# Redesigning a minibinder against a mechanosensitive ion channel family protein

The target is a mechanosensitive ion channel family protein from unclassified Acaryochloridaceae, possibly a single domain of it.

Target sequence: MPNTIVFTSPVQVLTGRPQPVTDWAIGVDYNTPLPMARETLVRAIQEIEGIYPDPEPKVEVSGCGDSAIDGVVRYWRAPQRVETRRIQTQAAMALKQACDRNHISIPYPIRPV

Starting binder sequence: MSIKELERMAEFYNRMANRYLRLMAMVAARGSDSEYDDRVFRFLRNNMMYYAAKESTARRMAKILKELEEKAKSQ

The predicted pose of the binder on its target:
């Protein structure tokens, strides 16, 4: 599963630019249309300075919980440490506001990479 | 615990999560690359995530109870 993260090729790893990935866990109510949830969450964060438009932020389903579909919001960001805190804070605020307005379960703890 | 109590708890957890988000913004605004600020930021983020999860759980419980109550009334 995370093996595609390991390598596409040694040359790409050596010459690739730093585009750190940040993942946010999110629960989506079983009654929430997934395409709507994806669009809402991506739109909430795509304008944040330092979040790259390519690759585009995305929402992936990671499994089914007892009361919600478990998902992950993933985005690619600028690598500078001080920018990481700002971007993470702005993303968390935007995702939470979007979830509050649309009754989407809010992120719960997972480790960022 | 009643539906109204769960909804009040969810509102409290929501306010707490938003308070930690604001504190995170304050630490991020320092622009420091210190290990101390990293630890403070992670502490604040962990608390924000804790209260966000508590809010989500409370709202799910309230929804479940509301659905069960409505089903019982329709019988």
């Amino acid at each position: 599963m995370p093996n595609t993260i390991v390598f596409t090729s040694p040359v790409q790893v050596l010459t690739g630019r730093p585009q750190p990935v940040t993942d946010w866990a999110i629960g989506v109510d079983y009654n929430t249309p997934l395409p709507m949830a994806r669009e809402t969450l991506v739109r909430a964060i795509q304008e944040i300075e330092g979040i790259y438009p390519d690759p585009e932020p995305k929402v992936e389903v990671s499994g089914c919980g007892d009361s919600a579909i478990d998902g992950v919001v993933r985005y690619w960001r600028a690598p500078q440490r001080v920018e990481t805190r700002r971007i993470q804070t702005q993303a968390a605020m935007a995702l939470k506001q979007a979830c509050d307005r649309n009754h989407i379960s809010i992120p719960y703890p997972i480790r960022p990479v | 615990m009643s539906i109204k109590e769960l909804e009040r708890m969810a509102e409290f957890y929501n306010r707490m999560a938003n308070r930690y988000l604001r504190l995170m913004a304050m630490v991020a605004a320092r622009g420091s690359d210190s290990e101390y600020d990293d630890r403070v930021f992670r502490f604040l983020r962990n608390n924000m995530m804790y209260y966000a999860a508590k809010e989500s759980t409370a709202r799910r419980m309230a929804k479940i109870l509301k659905e069960l109550e409505e089903k019982a009334k329709s019988q």

Every structure and binding effect described here is computed, and none has been measured.

## Round 1: tyrosine in place of Asp37, threonine in place of Arg60

Do these mutations in the binder's second helix improve, impair or maintain binding? They likely maintain it. Position 37 only grazes the target's Arg85 before and after, and position 60 only brushes the target's Ser105. Neither seems to contribute much here, and the starting design remains the parent, the best so far.

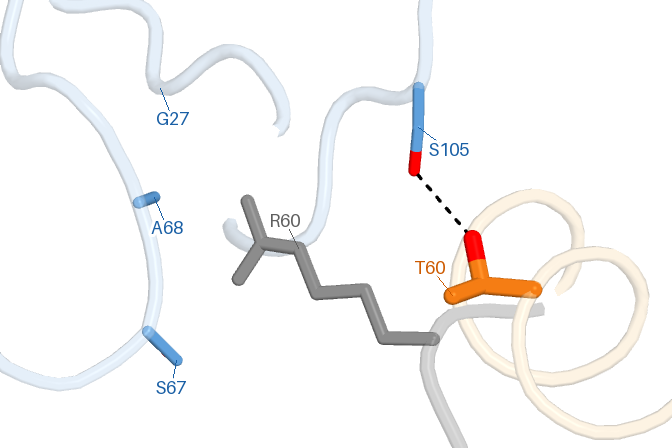
Threonine in place of Arg60 near the target's Ser67 and Ser105, with the old side chain gray, the new one orange and target residues blue. Here and below, any dashes link polar atoms that lie close in one sampled model; the description keeps to bonds found in a majority of the models.

## Round 2: aspartate in place of Ser32, valine in place of Phe41

Imagine a binder differing from the parent only in these ways: how does its affinity compare? It is predicted to be far lower, with no reliable bound structure. In the parent, the backbone of loop residue Ser32 hydrogen-bonds to the target's Arg85, while Phe41 lies against the target's Arg85 and Gln88. Valine may be too short to replace that ring, though the loop mutation could also be responsible.

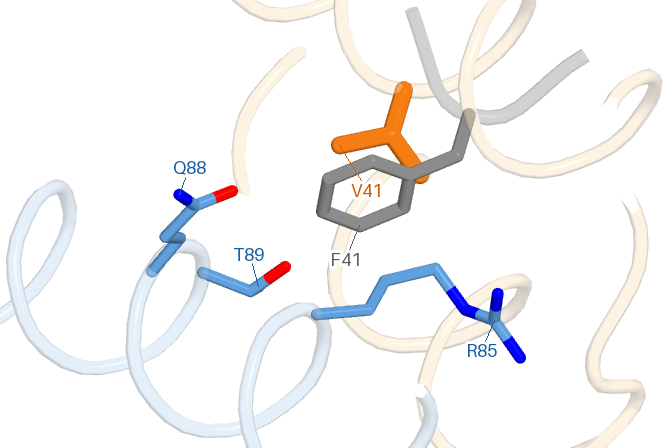
Valine in place of Phe41, with the target's Arg85, Gln88 and Thr89.

## Round 3: glutamine in place of Ala28, threonine in place of Glu55

Is binding increased, decreased or unchanged? The prediction is a large decrease, and the placement becomes uncertain. Ala28, in the first helix, nestles against the target's Arg85 and Arg86, where glutamine may not fit. Threonine, in the second helix, cannot reproduce the salt bridge from Glu55 to the target's Lys96.

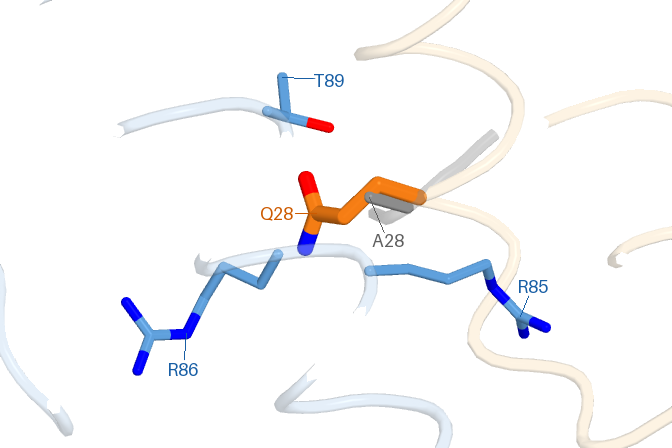
Glutamine in place of Ala28, with the target's Arg85, Arg86 and Thr89.

## Round 4: asparagine in place of Asp33, glutamine in place of Lys63

Does removing these charges help, hurt or preserve binding? It likely preserves it, and the parent stays. Asp33 gives up its salt bridge to the target's Arg81, and Lys63 its bridge to the target's Asp29. These may be dispensable, or offset by new packing of the binder's Met49 on target residues Ile110 to Pro112.

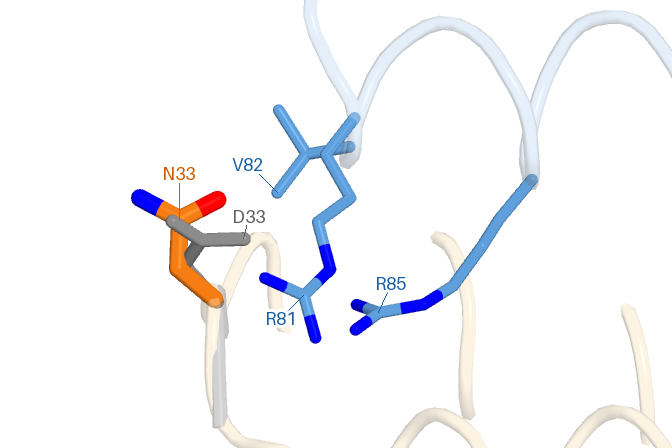
Asparagine in place of Asp33, with the target's Arg81, Val82 and Arg85.

## Round 5: arginine in place of Gly31, arginine in place of Glu55

How would affinity compare with these arginines added? It is expected to be far lower, and no dependable pose emerges. Loop residue Gly31 just reaches the target's Val82, so arginine there may crowd an already arginine-rich surface. At position 55, a positive charge replaces the partner of the target's Lys96 and could repel it.

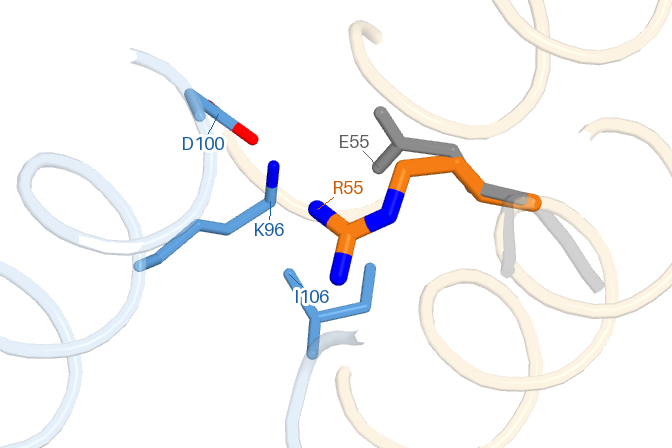
Arginine in place of Glu55, laid onto the parent's pose, with the target's Lys96, Asp100 and Ile106.

## Round 6: tyrosine in place of Asn14, serine in place of Glu55

Does this pair raise binding, lower it or leave it alone? Predicted binding falls, and the pose is unresolved. The parent's Asn14 hydrogen-bonds to the target's Asp100, close to where Glu55 meets the target's Lys96. A bulky ring and a short serine may both suit this polar patch poorly.

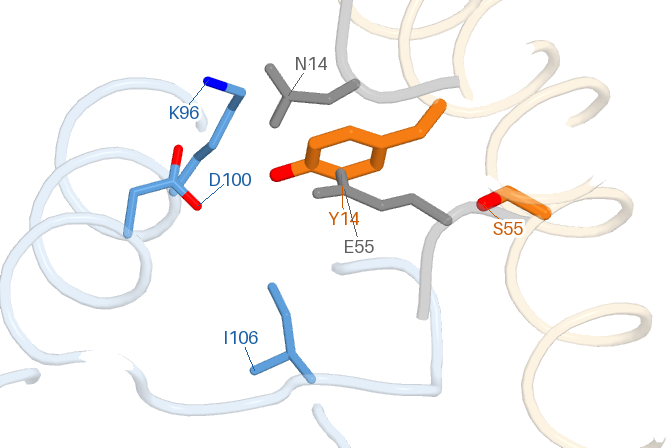
Tyrosine in place of Asn14 and serine in place of Glu55, with the target's Lys96, Asp100 and Ile106.

## Round 7: glutamine in place of Arg45, arginine in place of Lys54

Do these second-helix mutations improve, impair or maintain binding? They likely improve it, and this design becomes the parent. Gln45 keeps the hydrogen bond to the target's Gln88, while Arg54 just reaches the target's Tyr108, where lysine had no lasting contact. The binder's Ser56 also settles against the target's Ser105 and bonds to the backbone of Ile106, suggesting a closer fit along that loop.

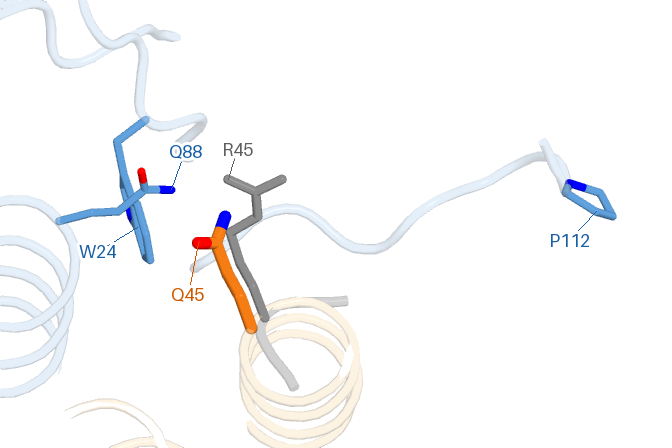
Glutamine in place of Arg45, with the target's Trp24, Gln88 and Pro112.

## Round 8: isoleucine in place of Ala52, methionine in place of Arg54

Picture the new parent with these greasier side chains: how does its affinity compare? It is modelled as lower. Ile52 keeps alanine's contact with the target's Ile106 and adds Lys96, but Met54 loses touch with the target's Tyr108. The binder's Arg60 also loses a hydrogen bond to the target's Ser67, so the extra bulk may shift the helix.

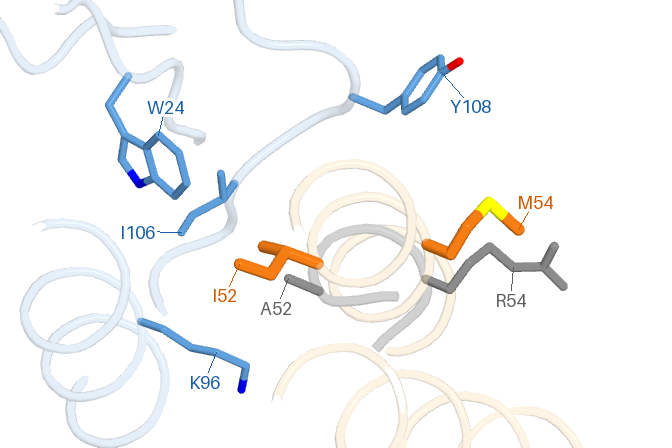
Isoleucine in place of Ala52 and methionine in place of Arg54, with the target's Trp24, Lys96, Ile106 and Tyr108.

## Round 9: asparagine in place of Tyr50, glutamine in place of Glu55

Is binding increased, decreased or unchanged by these amides? It is predicted to increase, and both carry forward. Asn50 rests on the target's Tyr108, where tyrosine made no stable contact. Glu55 paired with the target's Lys96 but sat near the like-charged Asp100, whereas Gln55 hydrogen-bonds to both. The binder's Arg59 also gains a salt bridge to Asp100.

Glutamine plausibly keeps glutamate's reach without the repulsion, which threonine and serine are too short to do, and it avoids arginine's positive charge. Asn50 may share the credit.

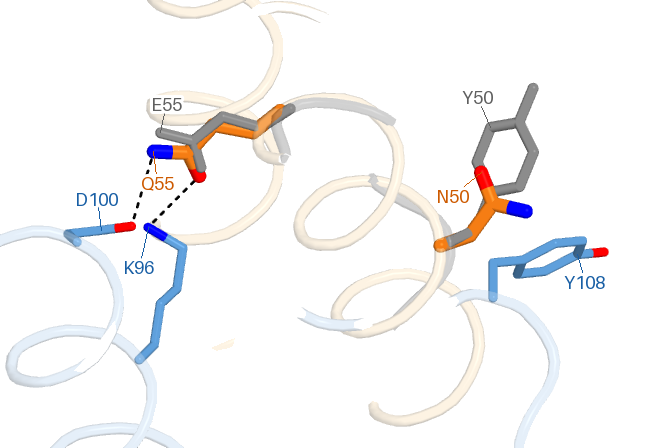
Glutamine in place of Glu55 and asparagine in place of Tyr50, with the target's Lys96, Asp100 and Tyr108.

## Round 10: lysine in place of Ala25, leucine in place of Ala52

Do these larger side chains help, hurt or preserve binding? They likely hurt it. Lys25, like alanine, only skims the target's Thr89. Leu52 trades the target's Ile106 for Pro109, and the binder's Gln55 loses its hydrogen bond to the target's Lys96. Together with round 8, this suggests limited room at position 52.

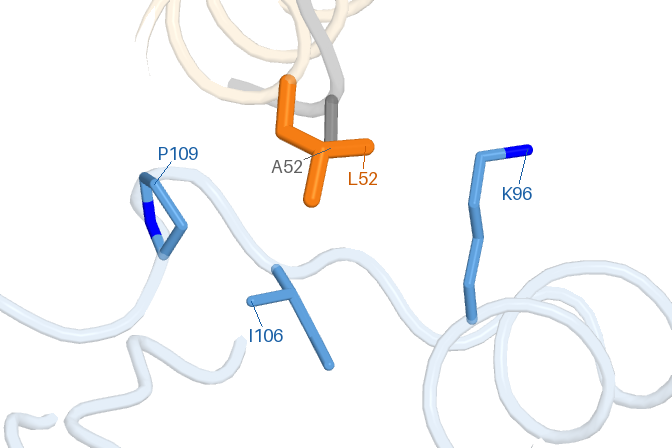
Leucine in place of Ala52, with the target's Lys96, Ile106 and Pro109.

## Round 11: alanine in place of Met24, tyrosine in place of Asp38

How would this variant's affinity compare with the parent's? It is predicted to be far lower, with no trustworthy placement. Met24 covers the target's Thr89, and Asp38 forms salt bridges with the target's Arg81 and Arg85. Alanine removes packing surface and tyrosine removes the charge, so either could explain the drop.

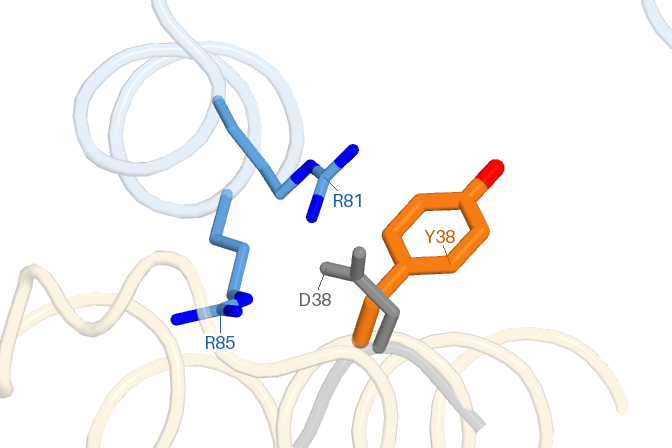
Tyrosine in place of Asp38, laid onto the parent's pose, with the target's Arg81 and Arg85.

## Round 12: methionine in place of Leu21, tyrosine in place of Met24

Do these first-helix mutations raise binding, lower it or leave it alone? Computed binding falls steeply, and the pose is uncertain. The parent's Leu21 sits on the target's Ala92 and Met93, a turn from where Met24 meets Thr89. Both replacements are largely hydrophobic, so shape probably matters on this helical face.

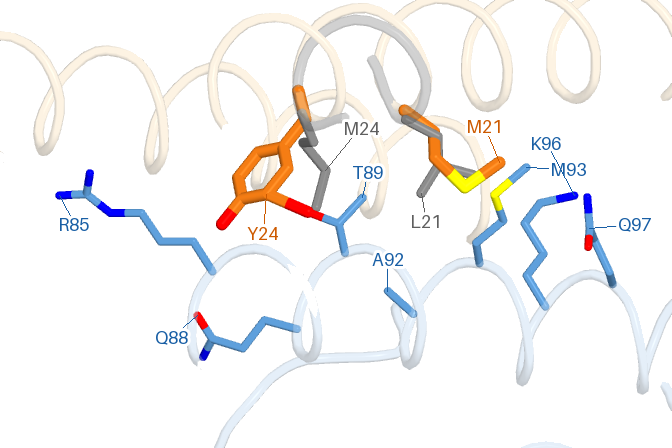
Methionine in place of Leu21 and tyrosine in place of Met24, with target residues including Thr89, Ala92 and Met93.

## Round 13: alanine in place of Asn14, leucine in place of Arg60

Does this pair improve, impair or maintain binding? It likely impairs it. In this parent, Asn14 hydrogen-bonds to the target's Lys96, and Arg60 to the target's Ser105 and the backbone of Ser67. Neither nonpolar replacement can do that. Arg60 was replaceable in round 1, but it was scarcely engaged then.

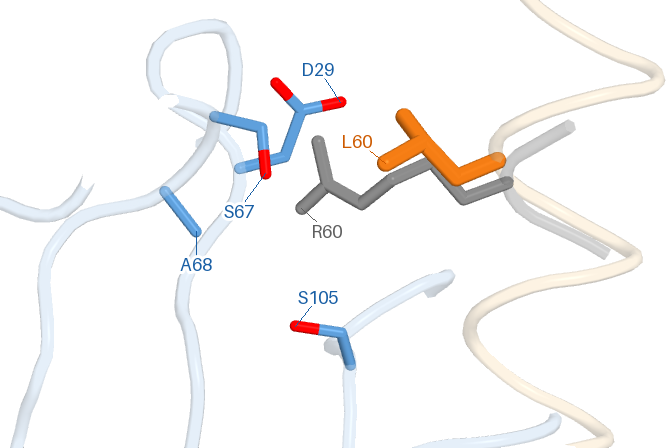
Leucine in place of Arg60, with the target's Asp29, Ser67 and Ser105.

## Round 14: glutamate in place of Leu21, alanine in place of Asn46

Imagine only these mutations: where does affinity land? It is expected to be far below the parent's. Position 46 stays clear of the target either way. Glu21 leaves the target's Ala92 for Thr89 while remaining against Met93, and several second-helix contacts rearrange. A charge on this nonpolar patch is the likelier cause.

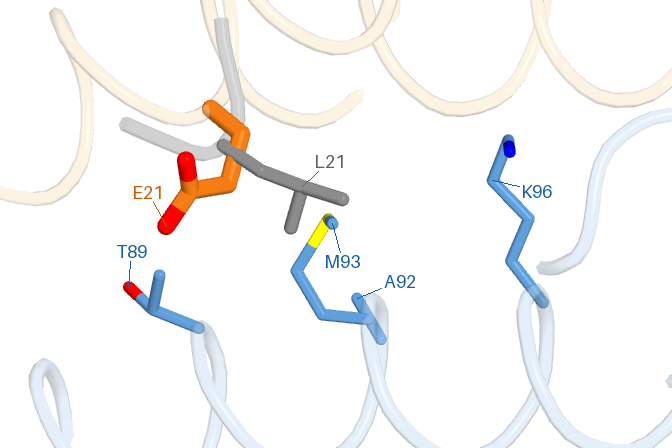
Glutamate in place of Leu21, with the target's Thr89, Ala92, Met93 and Lys96.

## Round 15: lysine in place of Asn18, leucine in place of Asn50

Is binding increased, decreased or unchanged? The prediction is a decrease. Lys18 loses asparagine's faint contact with the target's Lys96, perhaps through repulsion. Leu50 fails to hold the target's Tyr108, as tyrosine did earlier, so a small polar residue may fit there better.

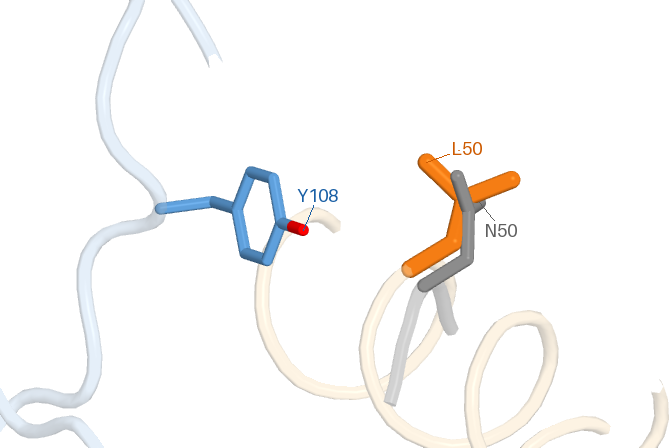
Leucine in place of Asn50, with the target's Tyr108.

## Round 16: phenylalanine in place of Asn46, isoleucine in place of Met49

Do these second-helix mutations help, hurt or preserve binding? They likely help, giving a new parent. Asn46 had no lasting contact, but Phe46 lies against the target's Pro109 and Pro112. Position 49 moves from the target's Trp24 to Pro109. Aromatic rings stack well on proline, so covering this loop may explain the pair's gain.

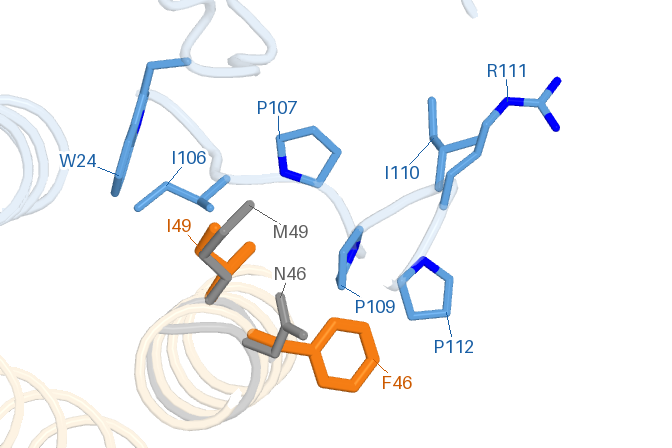
Isoleucine in place of Met49 and phenylalanine in place of Asn46, with target residues including Trp24, Pro109 and Pro112.

## Round 17: glycine in place of Ala28, leucine in place of Ala53

How would affinity compare with these alanines replaced? It is modelled as far lower, without a reliable pose. Ala28 fits against the target's Arg85, and Ala53 against the target's Pro107 and Tyr108. Glycine removes a methyl group and can loosen a helix, while leucine may overfill a tight space.

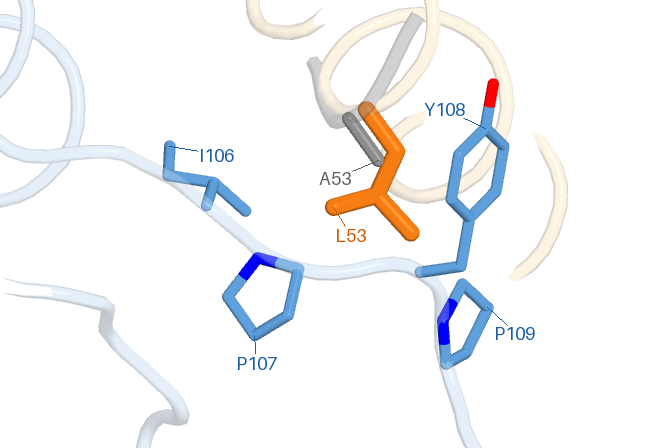
Leucine in place of Ala53, laid onto the parent's pose, with the target's Ile106 to Pro109.

## Round 18: aspartate in place of Asn14, glutamate in place of Tyr36

Do these acids raise binding, lower it or leave it alone? Predicted binding is roughly unchanged, so the parent stays. Position 36 never holds the target. Asp14 turns the hydrogen bond with the target's Lys96 into a salt bridge, but sits near the target's Asp100, and attraction and repulsion may cancel.

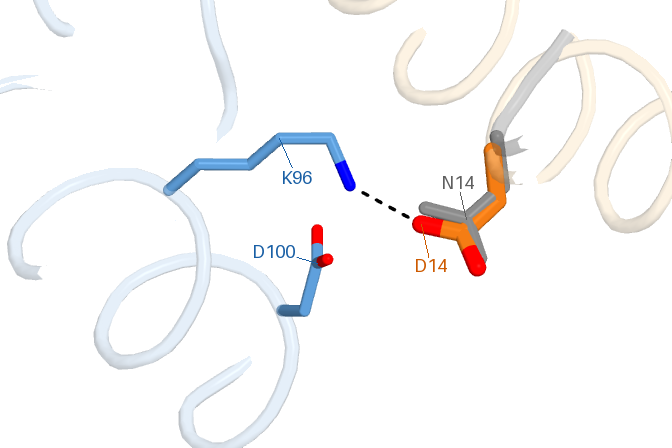
Aspartate in place of Asn14, with the target's Lys96 and Asp100.

## Round 19: glutamine in place of Ala17, glutamate in place of Arg54

Does this pair improve, impair or maintain binding? It likely impairs it severely. Gln17 still lies against the target's Lys96, but Glu54 abandons the target's Tyr108, and the binder's Phe46 comes off the target's Pro109 and Pro112. Arginine may suit the tyrosine ring better than an acid does, though the added bulk at position 17 could also shift the binder.

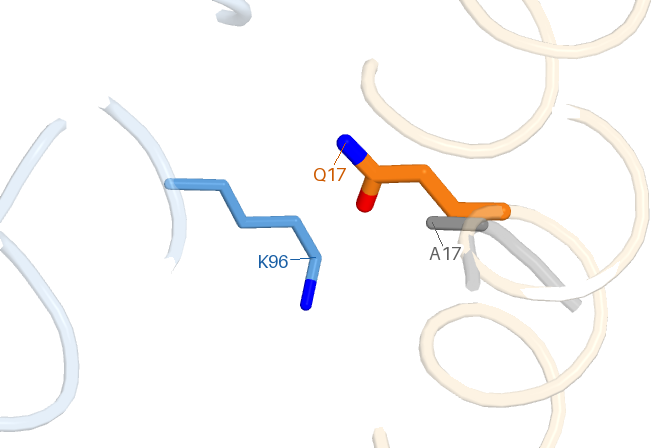
Glutamine in place of Ala17, with the target's Lys96.

## What this target wants

The best design comes from round 16 and carries Gln45, Phe46, Ile49, Asn50, Arg54 and Gln55. It is predicted to bind far better than the start, with a confidently modelled interface.

Final binder sequence: MSIKELERMAEFYNRMANRYLRLMAMVAARGSDSEYDDRVFRFLQFNMINYAARQSTARRMAKILKELEEKAKSQ

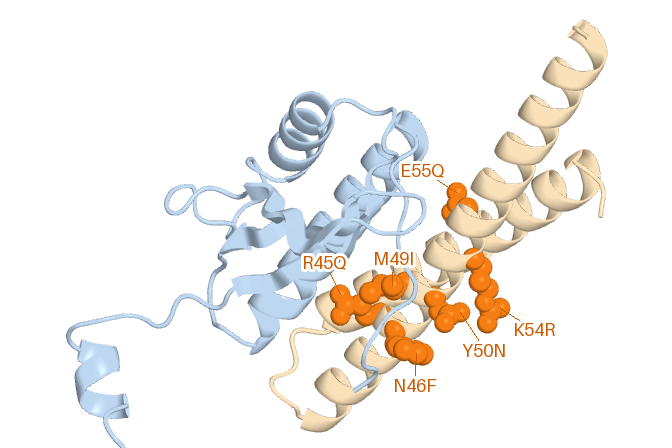
The final complex, with the target pale blue, the binder pale orange and side chains that differ from the start as orange spheres.

Mutations always came in pairs, so each position's preference is an inference. Along the target's helix, the predictions favor the binder's Leu21, Met24 and Phe41 for packing, and an acid at 38 facing the target's Arg81 and Arg85. Beside the target's Lys96 and Asp100, they favor neutral glutamine at binder position 55, asparagine or aspartate at 14, and Arg59 to pair with Asp100.

On the target's proline-rich loop, the predictions favor the binder's hydrophobic Phe46 and Ile49 over the prolines, with Asn50 and Arg54 against the target's Tyr108. They favor keeping alanine at binder positions 17, 28, 52 and 53. They disfavor extra bulk at those close approaches, glycine at 28, a charge at 21, and a short or positive side chain at 55.